# Side-chain swaps in a minibinder for chloramphenicol acetyltransferase

The target is bacterial chloramphenicol acetyltransferase: MNYKVVDMEKYYRRGVYRHFTEDCKCSTSITSKIDVSKLIEYSKKTNTKFYINFLYILAKVLNSREDYRMQYLYDKQQLIVFDKINPANYIFHEDTETCTVVYTEYFEEYEKFYNSCVAEIGKAKKTREYGLDPENHPNYFDASYISWLSYESLNVELPDGYLYFLPIINWGKYREENGKFLMPVSVRLNHAVADGYLNAKVFMLLEKEINSLSLSS

The starting binder, 69 residues long, is: GVDLDAFARELEQMSEAELQAVHESTADQIVDLRENLDDPKTDARYEDLMGMLRRVMAQQARVEAARNQ

In silico complex, binder last:
């Protein structure tokens, strides 16, 4: 696990960081619909799973900027940036009505990520343990699929004042609207390291990646 | 799709190991389907698999209850 300590004299948000960690501890949570039509088409043509393809794109987008890979280390009182963050997604077990968390390492090479994710999901099917393991997976982002709803909004709340900077991502069931398939996606980011622009940019980058679709080769 | 009454009768003839294998296979298939929900064919198959899951779990419970009597 690799990270760098942020040099606060050079951090471009240093002027407001103290404000949002001390005076106004808040987060932004944006839900917006993304056109996933091209991702659906890609997944069908290549006989690959839409779910894993979306996880790859999400991980690629969140790894593209340091702002999305930041965390606060309470024991060291330091702002850090991870070299890489990995998805932690959740498999729902109908028989127990419980989840198992799946940790998959992000690789820029699509096929390597895809095959690793298939293998990790396969392991998760074989257990009913929740599998939460933050000590061995400190550099993860939450990626939870709400498969039962094409929801309008979703907010994940953390304890008031708790400094948590890694992204929390949810998405829901997509629906056809006017010839397009629109999927609700929710992004929660702490305001200390990401303003409304950086939150909205996640959506713009997701659509850019989906529209350009050069995943594999 | 699936004749759930016939399936339930088949389950009555199975060992505990066979019941567990059917349970695990059925649950795994449901996990696979969640990645593709939004197709009417997928929804129908989901309902069949849910019906099968309920019946295998019910049979497992009956076998466990009989052992504990």
């Amino acid at each position: 696990m690799n990270y760098k300590v942020v040099d606060m004299e050079k951090y471009y948000r240093r002027g407001v960081y103290r404000h949002f960690t001390e005076d106004c501890k808040c987060s932004t949570s944006i839900t917006s619909k993304i056109d996933v039509s091209k991702l659906i088409e890609y997944s069908k043509k290549t006989n690959t799973k839409f779910y894993i393809n979306f996880l790859y794109i999400l991980a690629k987008v969140l790894n593209s900027r340091e702002d999305y890979r930041m965390q606060y280390l309470y024991d060291k009182q330091q702002l850090i940036v991870f070299d890489k963050i990995n998805p932690a997604n959740y498999i729902f077990h109908e028989d127990t009505e419980t989840c198992t968390v799946v940790y998959t390492e992000y690789f820029e090479e699509y096929e390597k990520f895809y095959n690793s994710c298939v293998a990790e999901i396969g392991k998760a099917k074989k257990t009913r343990e929740y599998g939460l393991d933050p000590e061995n997976h400190p550099n993860y982002f939450d990626a939870s699929y709400i498969s039962w709803l094409s929801y309008e909004s979703l907010n994940v709340e953390l304890p008031d004042g708790y400094l948590y900077f890694l992204p929390i991502i949810n998405w829901g069931k997509y629906r056809e609207e006017n010839g397009k398939f629109l999927m609700p996606v929710s992004v929660r980011l702490n305001h200390a390291v990401a303003d409304g622009y950086l939150n909205a940019k996640v959506f713009m980058l997701l659509e850019k990646e989906i529209n350009s679709l050069s995943l594999s080769s | 799709g699936v004749d759930l009454d016939a399936f339930a009768r088949e389950l009555e003839q199975m060992s505990e190991a066979e019941l567990q294998a059917v349970h695990e296979s059925t649950a795994d298939q449901i996990v696979d389907l969640r990645e593709n929900l939004d197709d009417p064919k997928t929804d129908a198959r989901y309902e069949d698999l849910m019906g099968m899951l309920r019946r295998v779990m019910a049979q497992q419970a009956r076998v466990e209850a009989a052992r504990n009597q």

All structures and binding outcomes described here come from computation, and none has been measured.

## 1. D38Q and Y46G

In the starting design, the first parent, the binder's loop residue Asp38 rests against target Lys173 and Tyr174, while Tyr46 in its helix 3 hydrogen-bonds to target Glu94. With both swapped, the variant ranks far lower. The model cannot place it reliably on the target. Glycine removes a hydrogen bond and may loosen the helix, but the effects of the two swaps cannot be separated.

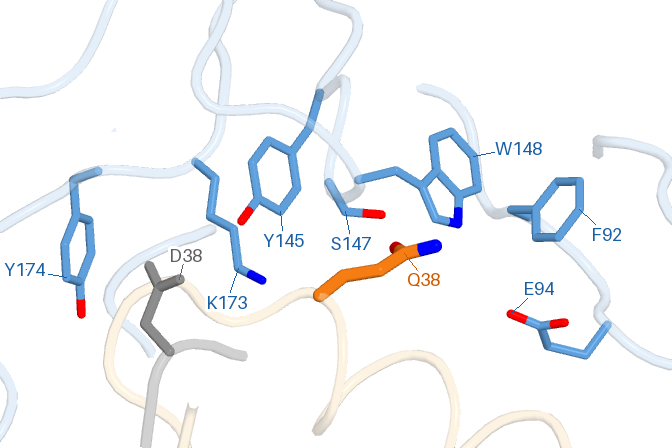
D38Q overlaid on the parent's pose, with the old side chain gray, the new one orange, and target residues including Lys173 and Tyr174 blue. Dashes in these pictures mark polar contacts in a single prediction; a bond that most other predictions lack is treated as absent in the text.

## 2. R34Q

Arg34, in binder helix 2, lies against target Phe92 and Trp148, forms a salt bridge with Glu94 and hydrogen-bonds to Ser147. Computed binding goes down with glutamine, and no dependable pose emerges. The shorter, neutral side chain cannot keep the charge pairing, which may explain the loss.

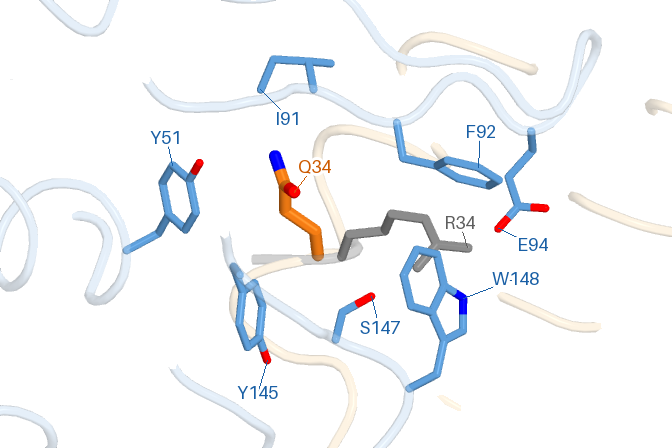
R34Q overlaid on the parent's pose, near target Phe92, Glu94, Ser147 and Trp148.

## 3. D32Q

On the same binder helix, Asp32 forms a salt bridge with target Lys125. The glutamine variant is much less likely to bind, by the model, and its position on the target is uncertain. Since glutamine is still polar and suits a helix, the missing negative charge is the likely cause.

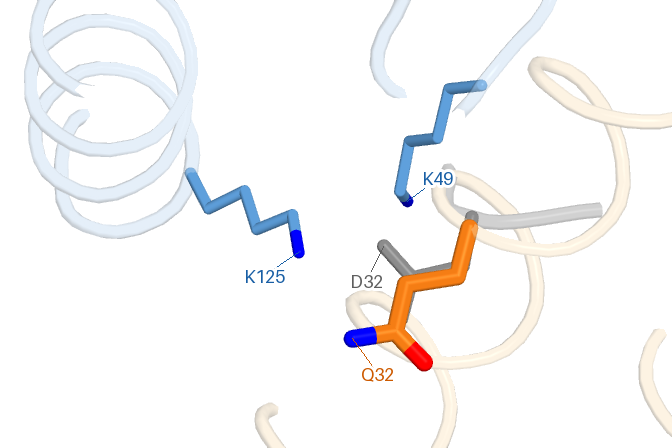
D32Q set on the parent's pose, beside target Lys49 and Lys125.

## 4. D28Y and D38E

Binder Asp28, in helix 2, leans on target Lys125 and pairs with Lys126, while binder Asp38 touches target Lys173 and Tyr174. Together these swaps are expected to hurt greatly. No clear binding mode results. Tyrosine gives up a salt bridge and glutamate lengthens the loop side chain, and either could be responsible.

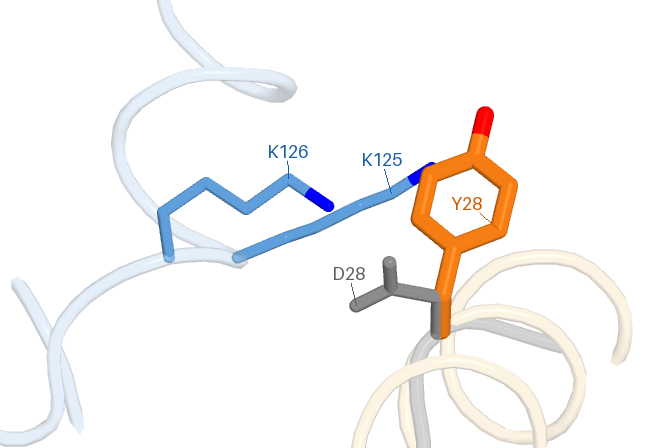
D28Y set on the parent's pose, beside target Lys125 and Lys126.

## 5. D32F and E35K

Asp32 and Glu35, both in binder helix 2, form salt bridges with target Lys125 and Lys49, respectively. Computed binding falls steeply when both are replaced, and the complex is poorly defined. Taking two acids away from a lysine-rich surface and adding a positive charge plausibly spoils the electrostatic match.

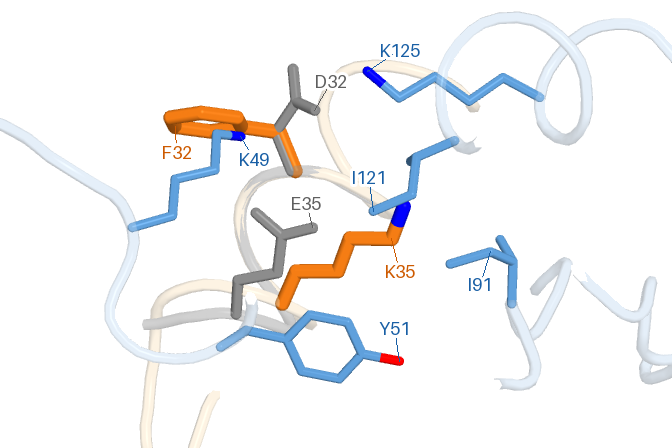
E35K and D32F overlaid on the parent's pose, near target Lys49, Tyr51 and Lys125.

## 6. H23Y and D38G

His23, in binder helix 2, hydrogen-bonds to target Asp95, and binder Asp38 sits against target Lys173 and Tyr174. The variant ranks lower than the parent and has no trustworthy pose. Tyrosine may be too long to reproduce the histidine's bond, although this pair alone cannot show which swap is at fault.

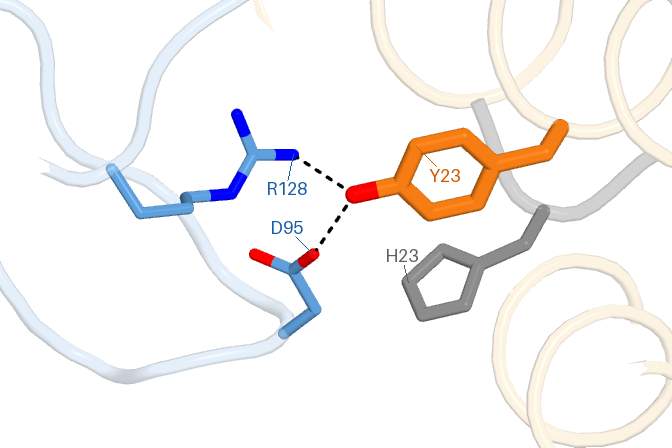
H23Y with target Asp95 and Arg128.

## 7. R34W

Binder Arg34 meets both the aromatic Phe92 and Trp148 and the polar Glu94 and Ser147 of the target. With tryptophan here, the design is expected to be a much weaker binder. The model settles on no convincing arrangement. A rigid ring probably cannot follow arginine's path between these neighbours, and it offers no charge.

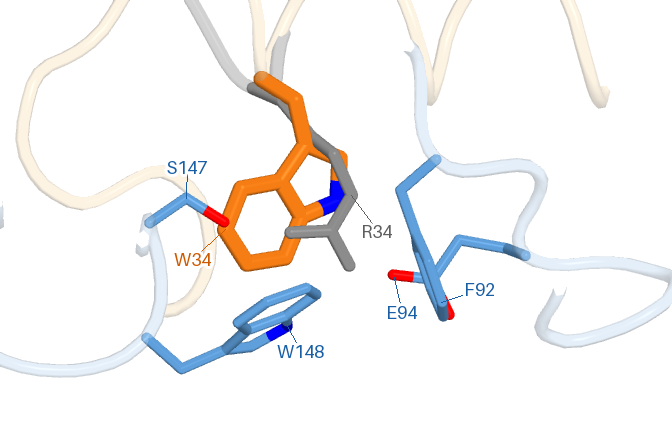
R34W superposed on the parent's pose, among target Phe92, Glu94, Ser147 and Trp148.

## 8. D38G

This swap removes the binder's loop side chain that touches target Lys173 and Tyr174. Computed binding goes up, and the variant becomes the parent.

Gly38 only grazes those two residues, while binder Arg34 now rests against target Ser147. Removing the aspartate may let the neighbouring helix seat more comfortably. The result also points to H23Y as the harmful swap in variant 6.

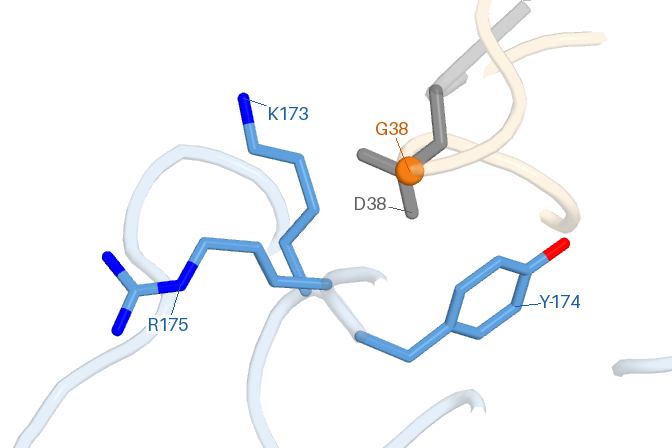
D38G with target Lys173, Tyr174 and Arg175.

## 9. R34Y

In the new parent, Arg34 contacts target Phe92 and Ser147, pairs with Glu94 and makes a backbone hydrogen bond with Tyr145. Tyrosine ranks far lower. Its contacts cannot be assigned with confidence, but the parallel with tryptophan suggests that this site accommodates aromatic bulk poorly.

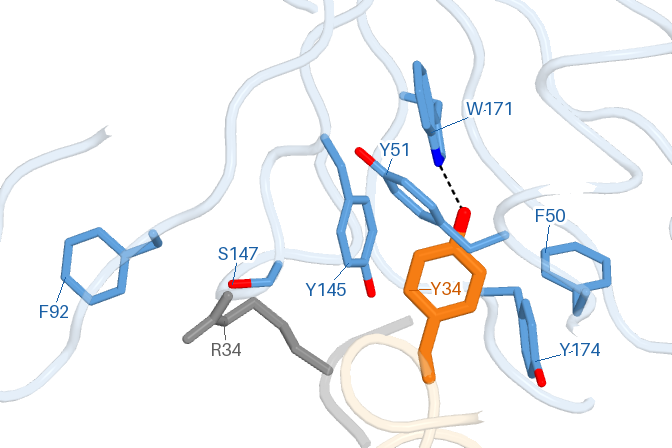
R34Y with target residues including Tyr51, Phe92, Tyr145 and Ser147.

## 10. H23R and G38I

Binder His23 touches and hydrogen-bonds to target Asp95, whereas binder Gly38 hardly reaches the target. Computed binding is essentially unchanged by these swaps, so the parent stays.

Arg23 forms a salt bridge with target Asp95, and Ile38 finds no lasting partner. Binder Ala27 also meets target Asp95, and binder Asp39 pairs with target Lys173. The contacts do not explain why these additions bring no net gain, though the swaps may offset each other.

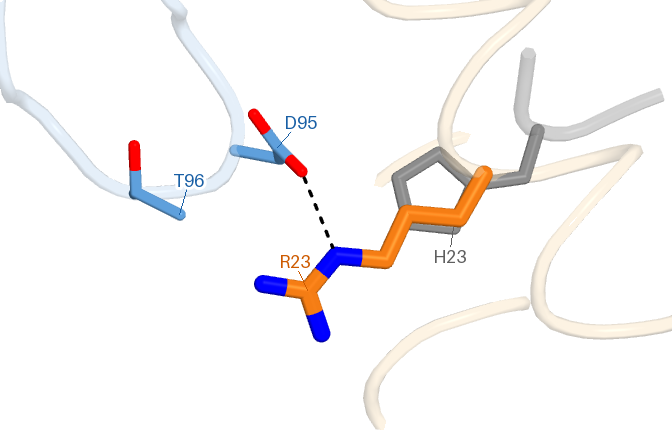
H23R with target Asp95 and Thr96.

## 11. E35L and L53R

Binder Glu35 lies against target Lys49 and Tyr51, and Leu53 in binder helix 3 covers target Glu94 and Asp95. By the model, this variant is far less likely to bind.

Leu35 keeps the contact with target Tyr51, but Arg53 scarcely reaches the two acids despite its complementary charge. Binder His23 loses its hydrogen bond to target Asp95 and binder Met57 its contact there, although binder Arg34 gains contact with target Trp148. Disruption around Asp95 is a plausible cause.

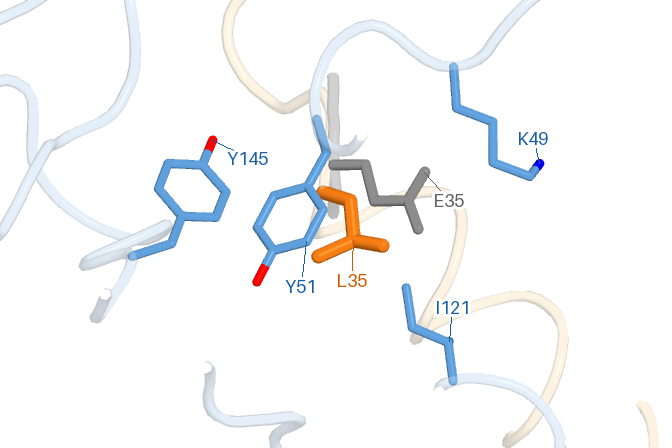
E35L with target Lys49, Tyr51, Ile121 and Tyr145.

## 12. V31M and D32P

Val31, in binder helix 2, nestles against target Ile91 and Lys125, and its neighbour Asp32 pairs with that lysine. The two swaps are expected to hurt severely, and they leave no well-defined complex. Proline removes the charge and probably distorts the helix, so little can be inferred about methionine.

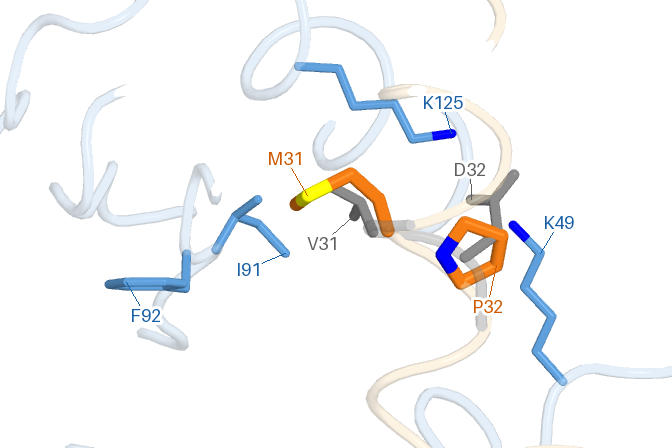
V31M and D32P superposed on the parent's pose, near target Ile91 and Lys125.

## 13. R34P

Proline replaces binder Arg34, which engages target Phe92, Glu94, Tyr145 and Ser147. Computed binding drops sharply, with no reliable placement of the binder. Proline lacks both a long polar side chain and the backbone NH used in helical hydrogen bonding, and both deficits probably count.

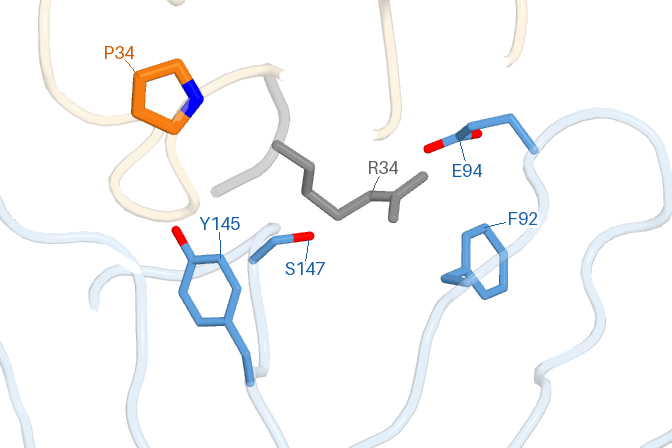
R34P set on the parent's pose, among target Phe92, Glu94, Tyr145 and Ser147.

## 14. R34Q and M50R

Both old residues meet target Glu94: binder Arg34 through a salt bridge, and Met50, in binder helix 3, through packing. The variant ranks higher, and both swaps pass into the new parent.

Arg50 now lies along target Glu94 and supplies the salt bridge, while Gln34 hydrogen-bonds to the same acid. Binder Asn36 and Tyr46 gain hydrogen bonds to target Tyr174 and Trp148, respectively, and binder Asp43 pairs with target Lys173. R34Q alone ranks lower in variant 2, so Arg50 may be taking over the role of Arg34. That remains an inference, because M50R is not tested alone and the parents differ at position 38.

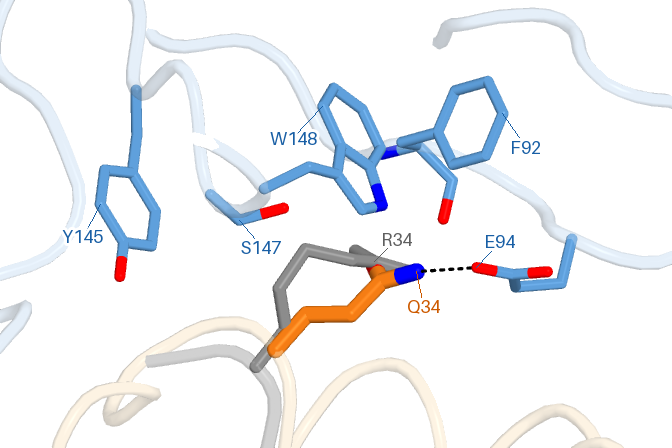
R34Q with target Phe92, Glu94, Tyr145, Ser147 and Trp148.

## 15. D28G and N36I

In binder helix 2, Asp28 touches target Lys125 and pairs with target Lys126, while Asn36 hydrogen-bonds to target Tyr174. The variant is expected to be a weaker binder. Gly28 merely brushes target Lys125, and Ile36 makes only glancing contact with target Phe50, Tyr51 and Tyr174. Losing polar interactions with little packing in return probably accounts for the decline.

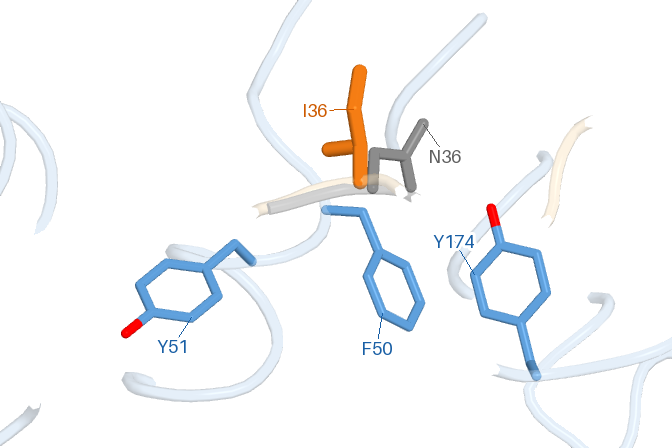
N36I with target Phe50, Tyr51 and Tyr174.

## 16. R50K

Binder Arg50 both rests on target Glu94 and forms a salt bridge with it. Lysine ranks about level, and the parent keeps arginine. Lys50 retains the packing without a distinct salt bridge, which suggests that a long, positive side chain near the acid is enough.

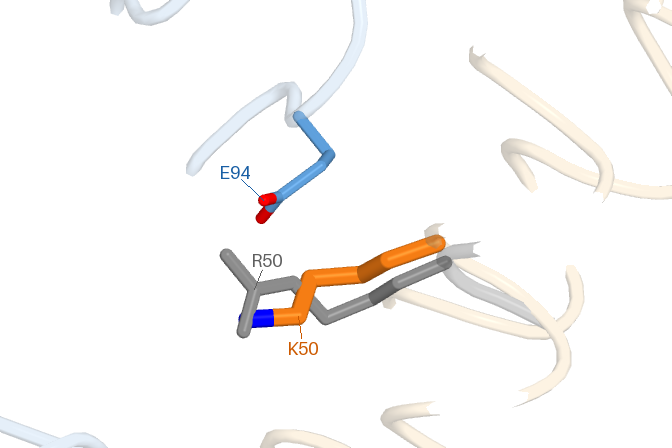
R50K with target Glu94.

## 17. E35L

In the current parent, Glu35 touches only target Tyr51. With leucine, the design is far more likely to bind, by the model, and the swap is carried forward.

Leu35 fits among target Lys49, Tyr51 and Ile121, and its backbone hydrogen-bonds to the backbone of target Phe50 and Tyr51. Binder Gln34 shifts its hydrogen bond from target Glu94 to the backbone of Phe92. Binder Asp32 loses a salt bridge with target Lys49, and binder Asn36 its bond to target Tyr174.

An aromatic ring, an isoleucine and the hydrocarbon stem of a lysine probably suit leucine better than a carboxylate, which is costly to strip of water. The result casts suspicion on L53R in variant 11, although that variant has a different parent.

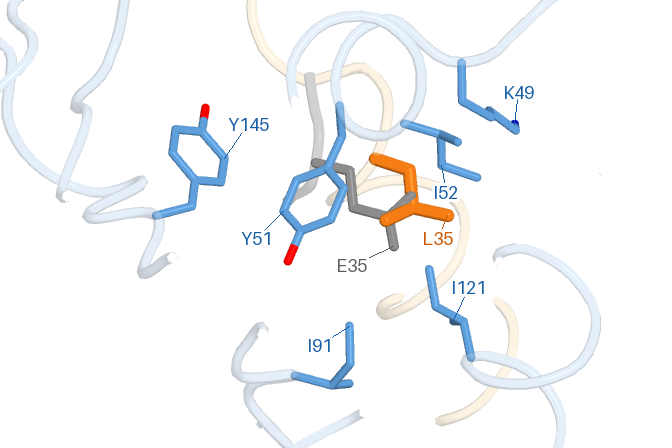
E35L with target residues including Lys49, Tyr51, Ile91 and Ile121.

## 18. V31A and R50Q

Binder Val31 sits against target Ile91 and Lys125, and binder Arg50 pairs with target Glu94. Computed binding goes down, and neither swap is kept.

Ala31 still touches target Lys125 but no longer reaches Ile91, and Gln50 holds target Glu94 through packing and a hydrogen bond. Binder Asp28 gains a salt bridge with target Lys125, while binder Gln34 loses its bond to target Phe92. Reduced nonpolar contact, the missing positive charge or both may be responsible.

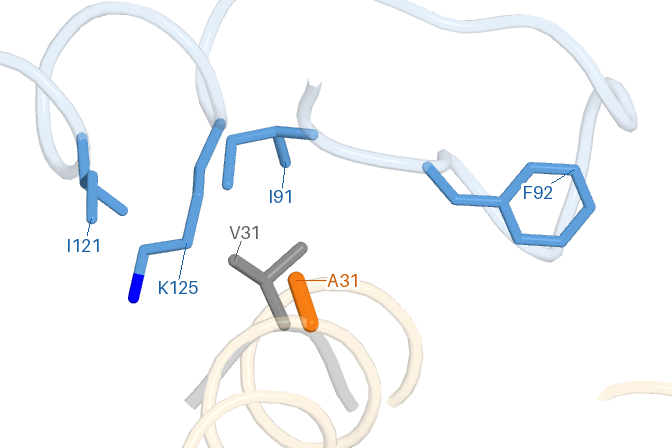
V31A with target Ile91, Phe92, Ile121 and Lys125.

## What the target wants from a binder

The best design is variant 17, which carries R34Q, E35L, D38G and M50R. It ranks far higher than the start, and its interface is predicted with confidence.

Its sequence is: GVDLDAFARELEQMSEAELQAVHESTADQIVDLQLNLGDPKTDARYEDLRGMLRRVMAQQARVEAARNQ

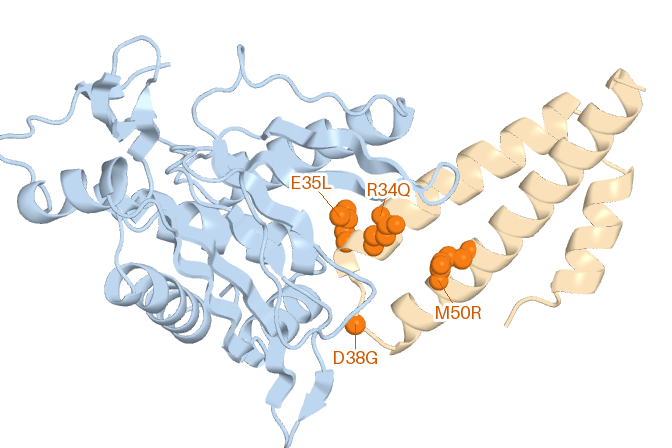
The whole final complex, with the target pale blue, the binder pale orange and the side chains that differ from the start as orange spheres.

The predictions favor a binder whose helix 2 presents nonpolar side chains beside acidic ones. Leu35 fills the site formed by target Lys49, Tyr51 and Ile121, and Val31 covers target Ile91. Binder Asp32 pairs with target Lys125, with binder Asp28 resting on the same lysine. Single swaps support the choices at 32 and 35, whereas the evidence at 28 and 31 comes from pairs. In the binder's following loop, glycine is preferred to aspartate at 38, and Asp39 pairs with target Lys44.

At the target's acidic loop, the predictions favor a long, positive side chain near Glu94. Arginine or lysine at binder position 50 serves, together with Gln34, which reaches the backbone of target Phe92 in the best design. Binder His23, Ile30, Leu53 and Met57 complete the cover over target Glu94 and Asp95.

The predictions disfavor aromatic residues or proline at binder position 34, loss of the acid at 32 and tyrosine at 23. Arginine at 53 and glycine at the helical positions 28 and 46 are also suspect, although each appears only alongside another swap.